The target was an AsnC family transcriptional regulator from an Oceanospirillaceae bacterium.

Target sequence: MACVFVQIRCNPGKTYAVADAIYEREIASELFSTSGDYDLLMKLYIPAEEDVGRFINDNLLGIEGISRSLTTLTFKAF

Starting minibinder sequence: VRLVPVKIYEVIVELPGSSGSYLLVYLVIDPDGKVEVLVPAGADPAEVEKYPDEIRRAVREALERLR

Computed backbone of the complex, before any changes:
């Protein structure tokens, strides 16, 4: 399993609705709020054989109110 | 649903001999001071490993802001 963090930008007024949808679908192991260019940060675990970008897009498919997402990987600097 | 707030910082490296720069990693810091270091998907790990002092300095500075 790979640990992945996704920053999510929501349409105005949709942040809690998006967070509720992510929670209800059990997509993320942890869900956080952020500020700046993005509104939410989700942490999730992906099967190591999966294409990360495709997996994320498939899991977010159909959730209303997401305008943008950014996928990053956990990295141990050393 | 209850959301724990986190802060995200960009660690940017400036290229010697030019005015260019590039994003190295993100730092995610929760209110308790727990830090995660994240790289953009597709980033070359060898390039990230060239700048350990930049990352350490950014972590120290971000943690000082929590005080």

All structures and binding outcomes described here were computed, with no experimental measurements behind them.

## Mutant 1: V37M

Val37, in the binder's third strand, made a backbone hydrogen bond with target Phe75. With methionine there, the prediction was essentially unchanged, and the starting sequence remained the working design. Met37 kept the bond and reached target Phe78, but the added contact brought no evident benefit.

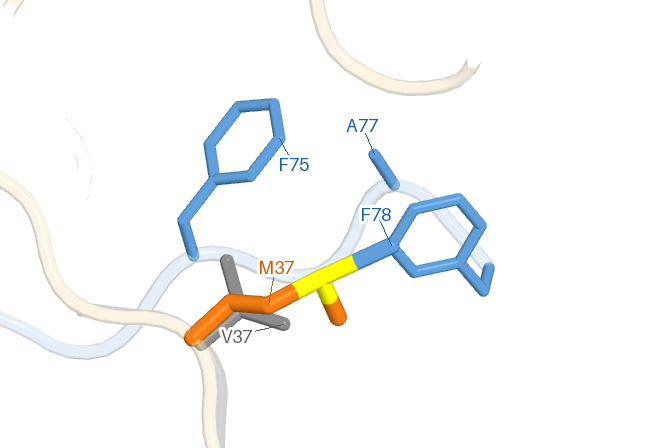
V37M beside target Phe75, Ala77 and Phe78, with the old side chain gray, the new one orange and target residues blue. Only one of the repeated predictions is pictured each time, with dashes for its possible hydrogen bonds; the text follows the consensus of the predictions, so the two can differ.

## Mutant 2: L3K

Leu3, in the binder's N-terminal loop, lay against target Ala19, Leu31, Phe32 and Ser33. Lysine in its place was predicted to bind far worse. The binder could not be placed reliably, probably because this largely nonpolar patch offered little compensation for burying a charge.

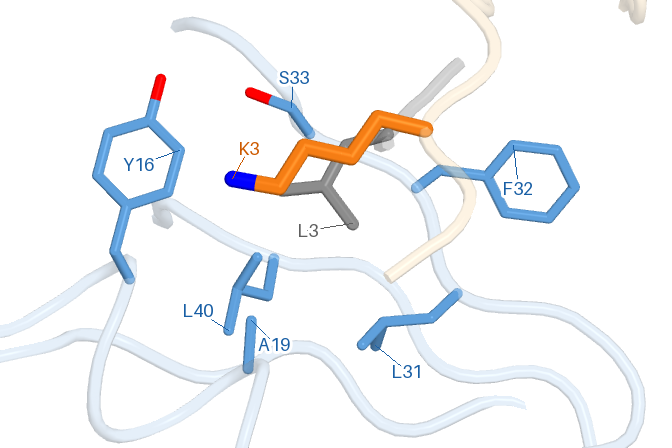
L3K among target Tyr16, Ala19, Leu31, Phe32 and Leu40.

## Mutant 3: L3R

Arginine next replaced the same leucine on the patch around target Ala19 and Leu31. Predicted affinity decreased sharply, and no dependable binding geometry emerged. Despite its long aliphatic stem, arginine ends in a charged group, which likely posed the same difficulty as lysine's.

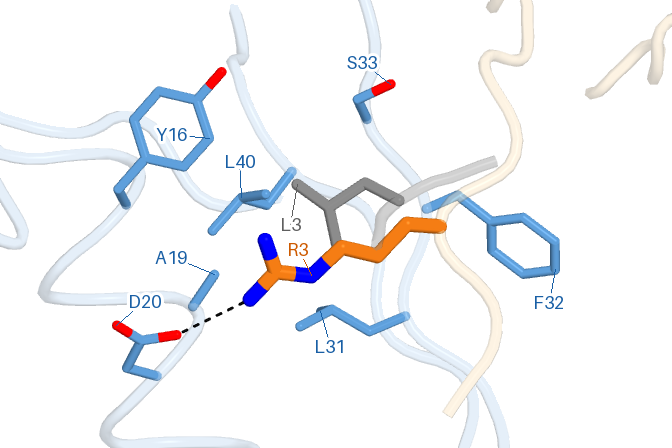
L3R with target Tyr16, Ala19, Asp20, Leu31 and Phe32.

## Mutant 4: I8Y

Binder loop residue Ile8, which touched target Gln7 and Thr34, became tyrosine. The mutant came out behind in the prediction. Tyr8 rested on target Phe32 and Leu41 instead, while binder Leu3 lost its contact with Phe32. The ring may have been too large for the original site, unsettling the loop.

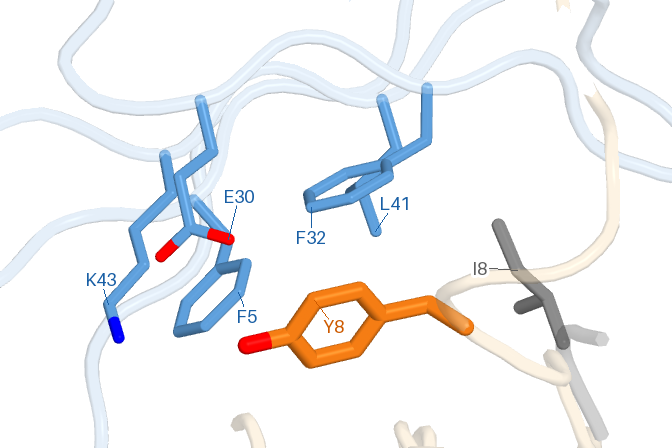
I8Y near target Phe5, Phe32 and Leu41, with the old binder laid onto the new pose.

## Mutant 5: L3D

Aspartate replaced binder Leu3, the partner of target Ala19, Leu31, Phe32 and Ser33. The modelled interaction got much weaker, leaving the binder's placement uncertain. Since both signs of charge fared badly, the site appeared to need a hydrophobic side chain.

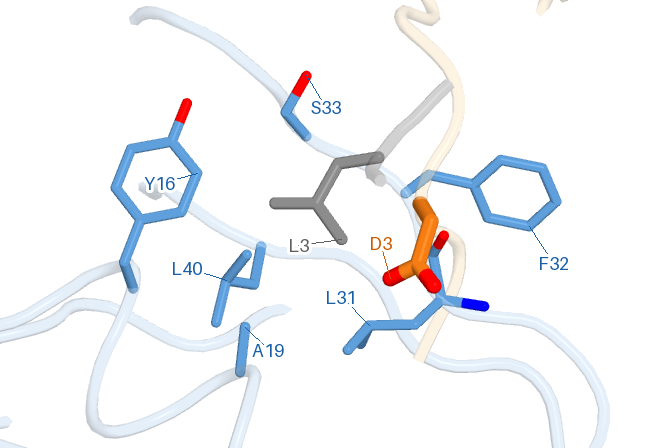
L3D laid onto the earlier design's pose, near target Ala19, Leu31 and Phe32.

## Mutant 6: L38F

Leu38, which sat against target Phe5 and Thr72 from the binder's third strand, was changed to phenylalanine. This mutant scored far below the working design and gave no trustworthy complex. With both neighbouring binder residues hydrogen-bonded to the target's backbone, there was probably little freedom to accommodate a rigid ring.

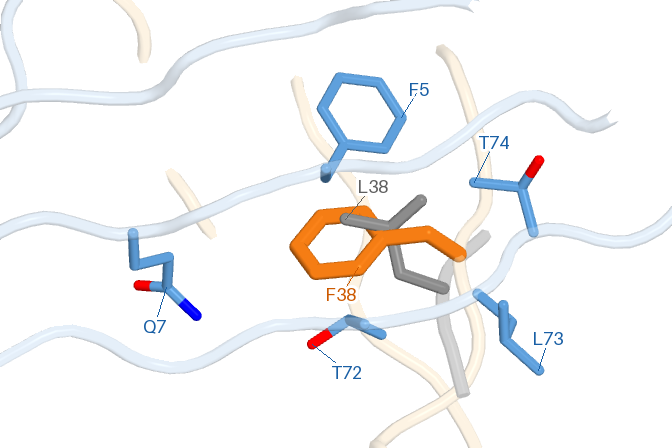
L38F beside target Phe5, Gln7, Thr72 and Thr74.

## Mutant 7: V39L

Binder Val39 paired its backbone with target Leu73 and touched both Leu73 and Phe75. Leucine here brought a large decrease in predicted affinity, and its contacts could not be established. Valine is shorter and, being beta-branched, favors strand geometry; either property may have supported the pairing.

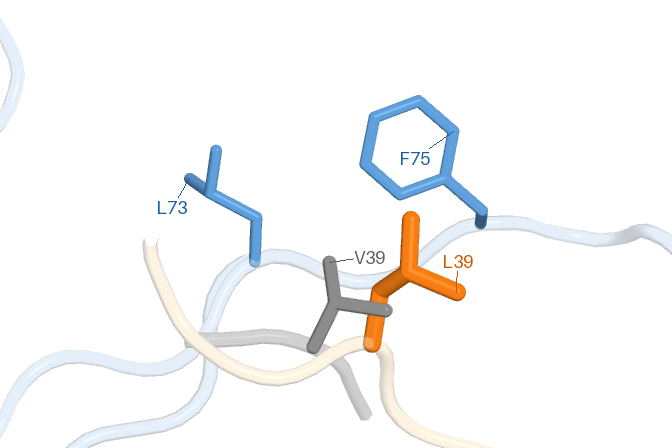
V39L next to target Leu73 and Phe75.

## Mutant 8: K34R

Lys34, in the binder's third strand, had no consistent contact with the target. The arginine mutant came out ahead in the prediction and became the working design. Arg34 had no lasting target partner either. Elsewhere, binder Glu36 gained a contact with target Thr74, and binder Val1 lost one with target Ala19. These shifts did not clearly explain the gain.

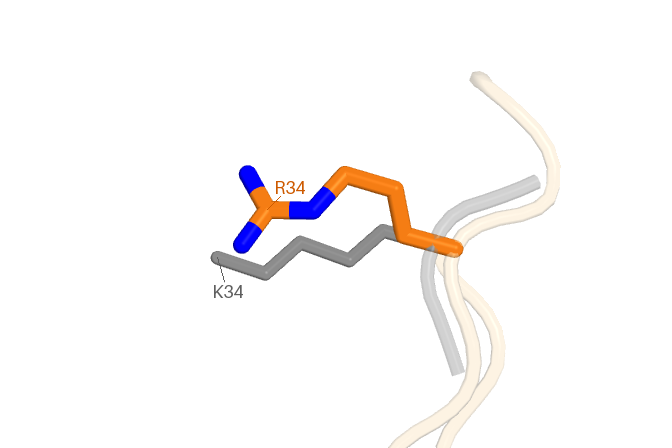
K34R, with no target residue close enough to be drawn.

## Mutant 9: P52A

Pro52, in the binder's helix, only grazed target Phe75 in the working design. With alanine there, the modelled interaction got stronger, and P52A was carried forward alongside K34R. Ala52 settled against Phe75. Proline lacks the amide hydrogen used in helical bonding, so its removal may have let the helix sit better against the ring.

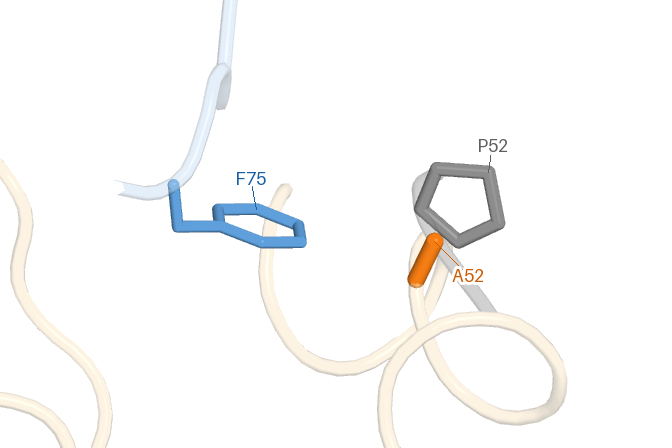
P52A beside target Phe75.

## Mutant 10: V4R+I8V+V28A+E36R

Binder Val4 touched target Phe32 and shared a backbone hydrogen bond with Ser33, while binder Ile8 met target Gln7, Thr34 and Leu41. In the binder's strands, Val28 touched target Leu41, and Glu36 lay on target Phe5 and Thr74. Replacing all four gave a mutant predicted to bind far worse, with no reliable docking arrangement. New charges near aromatic rings and reduced packing around Leu41 were both plausible causes, but could not be separated.

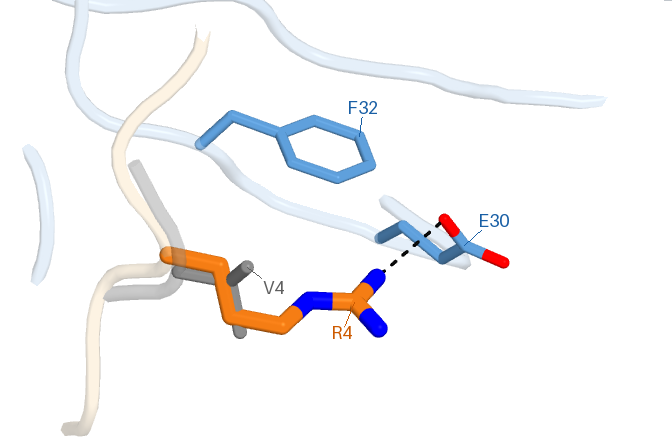
The V4R replacement near target Glu30 and Phe32.

## Mutant 11: L63F

Leu63, late in the binder's helix, rested on target Phe78. The phenylalanine mutant scored about level with the working design and was not kept. Phe63 retained that partner, binder Val35 and Val37 also reached it, and binder Arg60 hydrogen-bonded to the backbone of target Ala77. Binder Glu36, however, lost target Thr74. The rearrangement apparently offered no net advantage.

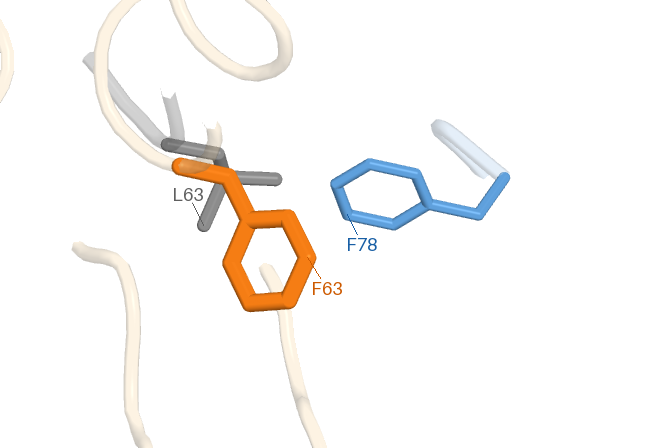
L63F next to target Phe78.

## Mutant 12: E36D+V37I+R56Q+L63I

In the binder's third strand, Glu36 touched target Phe5 and Thr74, and Val37 touched target Phe75 and Ala77 while bonding to the Phe75 backbone. From the binder's helix, Arg56 and Leu63 met target Ala77 and Phe78, respectively. Together, the four replacements made the modelled interaction much weaker. No credible pose remained to show why, though several small changes in shape may have loosened the fit along the target's C-terminal stretch.

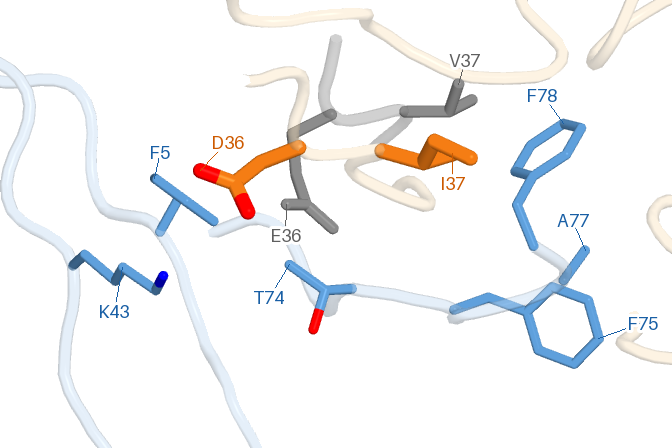
V37I and E36D with target Phe5, Lys43, Thr74, Phe75 and Ala77.

## Mutant 13: L38I

Binder Leu38, by now touching target Phe5, Thr72 and Thr74, was exchanged for its isomer isoleucine. Predicted affinity decreased. Ile38 kept those partners and added target Leu73, so lost contacts were not the explanation. Taken with L38F, this suggested a site sensitive to side-chain shape, where hydrophobicity alone was insufficient.

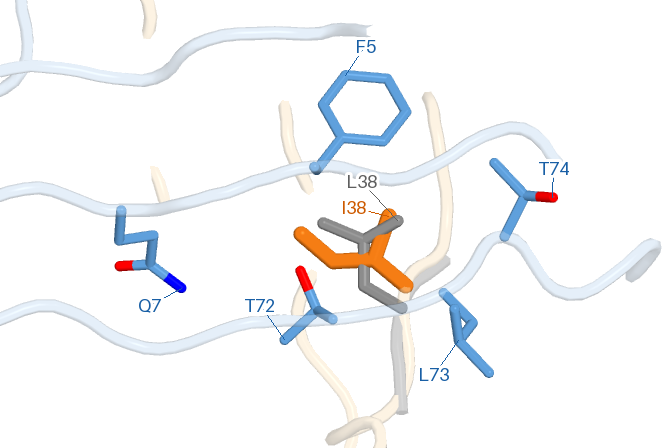
L38I among target Phe5, Thr72, Leu73 and Thr74.

## Mutant 14: L38F+P40V+A41Q+I55Y

Binder Leu38 lay on target Phe5, Thr72 and Thr74, and binder Pro40 brushed target Thr71 and Thr72. Binder Ala41 touched target Thr71 and Leu73, bonding to the Thr71 backbone, while Ile55 in the binder's helix met target Phe75. The combined mutant came out far behind in the prediction.

Phe38 now touched target Cys3, Phe5, Thr74 and Lys76, Val40 met Thr72, and Tyr55 lay on Ala77 and Phe78. Gln41 made its backbone bond with target Leu73, suggesting that the strand pairing had slipped. Binder Glu36 left its former partners for a salt bridge with target Lys43, close to the like charge of target Glu30. The shifted arrangement probably fitted less well, but no single replacement could be blamed.

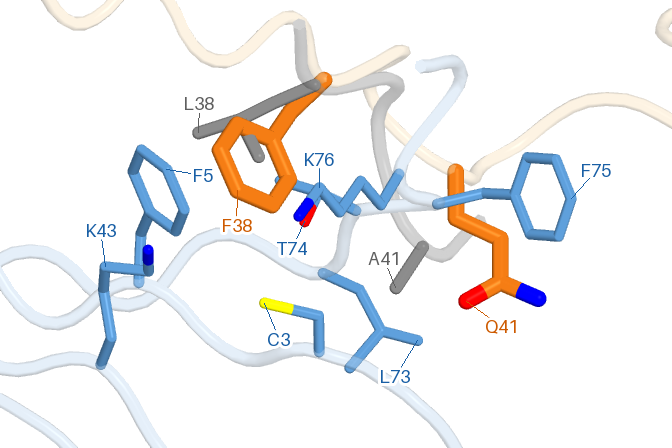
L38F and A41Q near target Cys3, Phe5, Leu73 and Lys76, with the old binder laid onto the new pose.

## Mutant 15: V37M

Methionine again replaced binder Val37, which now touched target Phe75 and Ala77 besides making its backbone bond. The mutant scored far below the working design. Met37 kept its interactions with Phe75 but lost Ala77, and binder Leu38 gained target Leu73. The same replacement had been neutral before K34R and P52A, so valine may have acquired a snugger fit since then, although the contacts hardly accounted for so large a drop.

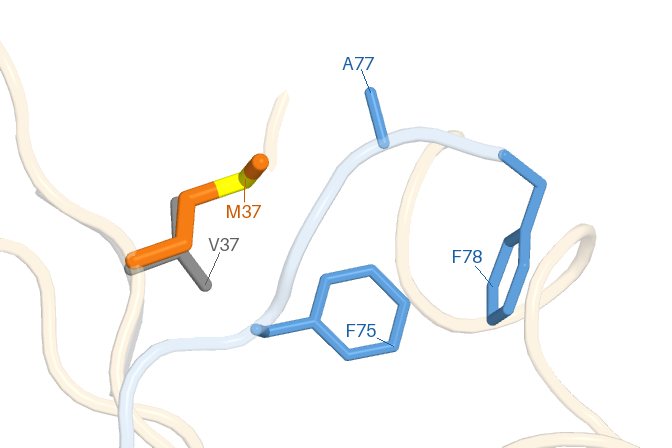
V37M with target Phe75, Ala77 and Phe78.

## Mutant 16: V1H+I8V+V35A+E36W

In the binder's loop, Val1 touched target Asp20 and Tyr23, and Ile8 touched target Gln7, Thr34 and Leu41. In its third strand, Val35 had no regular partner, while Glu36 met target Phe5 and Thr74. The mutant was predicted to bind better, and all four replacements entered the working design.

Trp36 spread across target Cys3, Phe5, Lys43 and Thr74, and Ala35 reached target Phe78. His1 kept only Tyr23, and Val8 only Gln7. Binder Leu3 gained target Tyr23, binder Pro31 took over from Val4 on target Phe32, and binder Glu10 approached the like charge of target Asp37. Broad packing by the indole ring was a plausible contributor, but none of the replacements was tested alone.

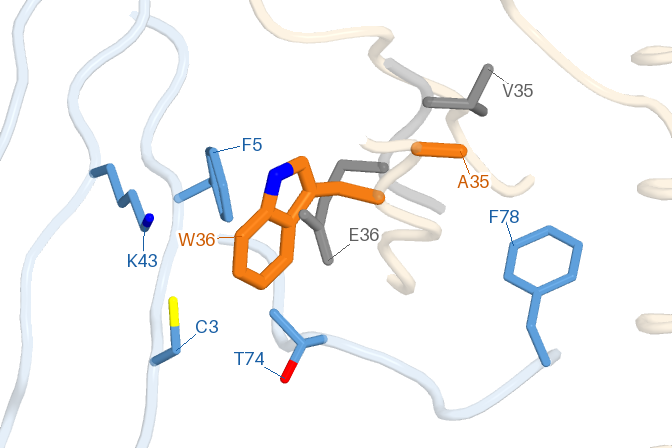
E36W and V35A with target Cys3, Phe5, Lys43, Thr74 and Phe78.

## Mutant 17: A41E

Binder loop residue Ala41 touched target Thr71 and Leu73 and bonded to the Thr71 backbone. Glutamate left predicted affinity about the same, so alanine stayed. Glu41 preserved those interactions and added target Val52, but lay near target Asp51. Charge repulsion may have offset the extra packing.

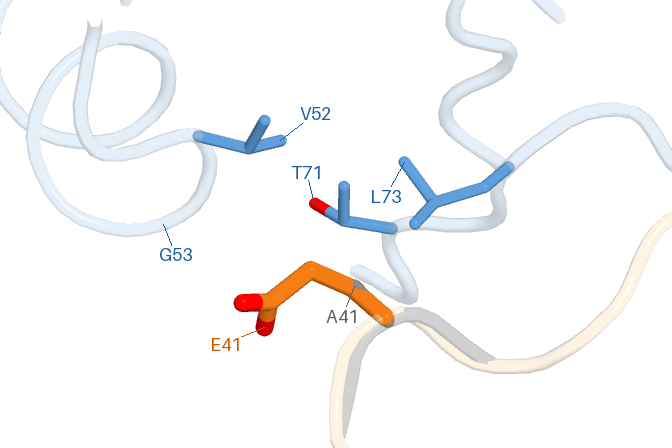
A41E beside target Val52, Gly53, Thr71 and Leu73.

## The resulting design and the target's preferences

The best design was mutant 16, carrying V1H+I8V+K34R+V35A+E36W+P52A. It was predicted to bind far better than the start, and its interface was modelled with confidence.

Final sequence: HRLVPVKVYEVIVELPGSSGSYLLVYLVIDPDGRAWVLVPAGADPAEVEKYADEIRRAVREALERLR

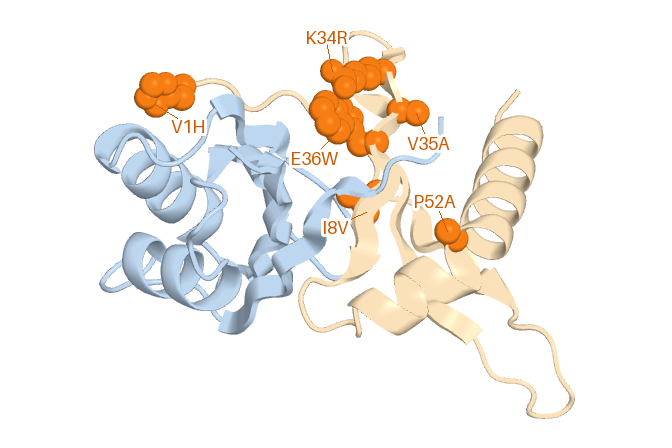
The whole final complex, with the target pale blue, the binder pale orange and side chains that differ from the start as orange spheres.

The predictions favored a binder anchored by backbone pairing in two places: binder Val37, Val39 and Ala41 with target Phe75, Leu73 and Thr71, and binder Val4 and Val6 with target Ser33. Along the paired strand they preferred valine at 37, leucine at 38 and valine at 39. Binder position 3 appeared to need a hydrophobic side chain such as leucine for the patch formed by target Tyr16, Ala19, Tyr23, Leu31 and Leu40.

They also favored a helix presenting mostly nonpolar side chains to target Phe75 and Phe78, with alanine rather than proline at binder position 52. Arginine at 34 helped for unclear reasons, and tryptophan at 36, over target Phe5, was supported only in combination. Binder positions 41 and 63 tolerated glutamate and phenylalanine, respectively, without gain. The changes to avoid, by these predictions, were a charge at position 3, a bulky ring such as tyrosine at 8, and larger or differently branched side chains at 37 to 39, however conservative they looked.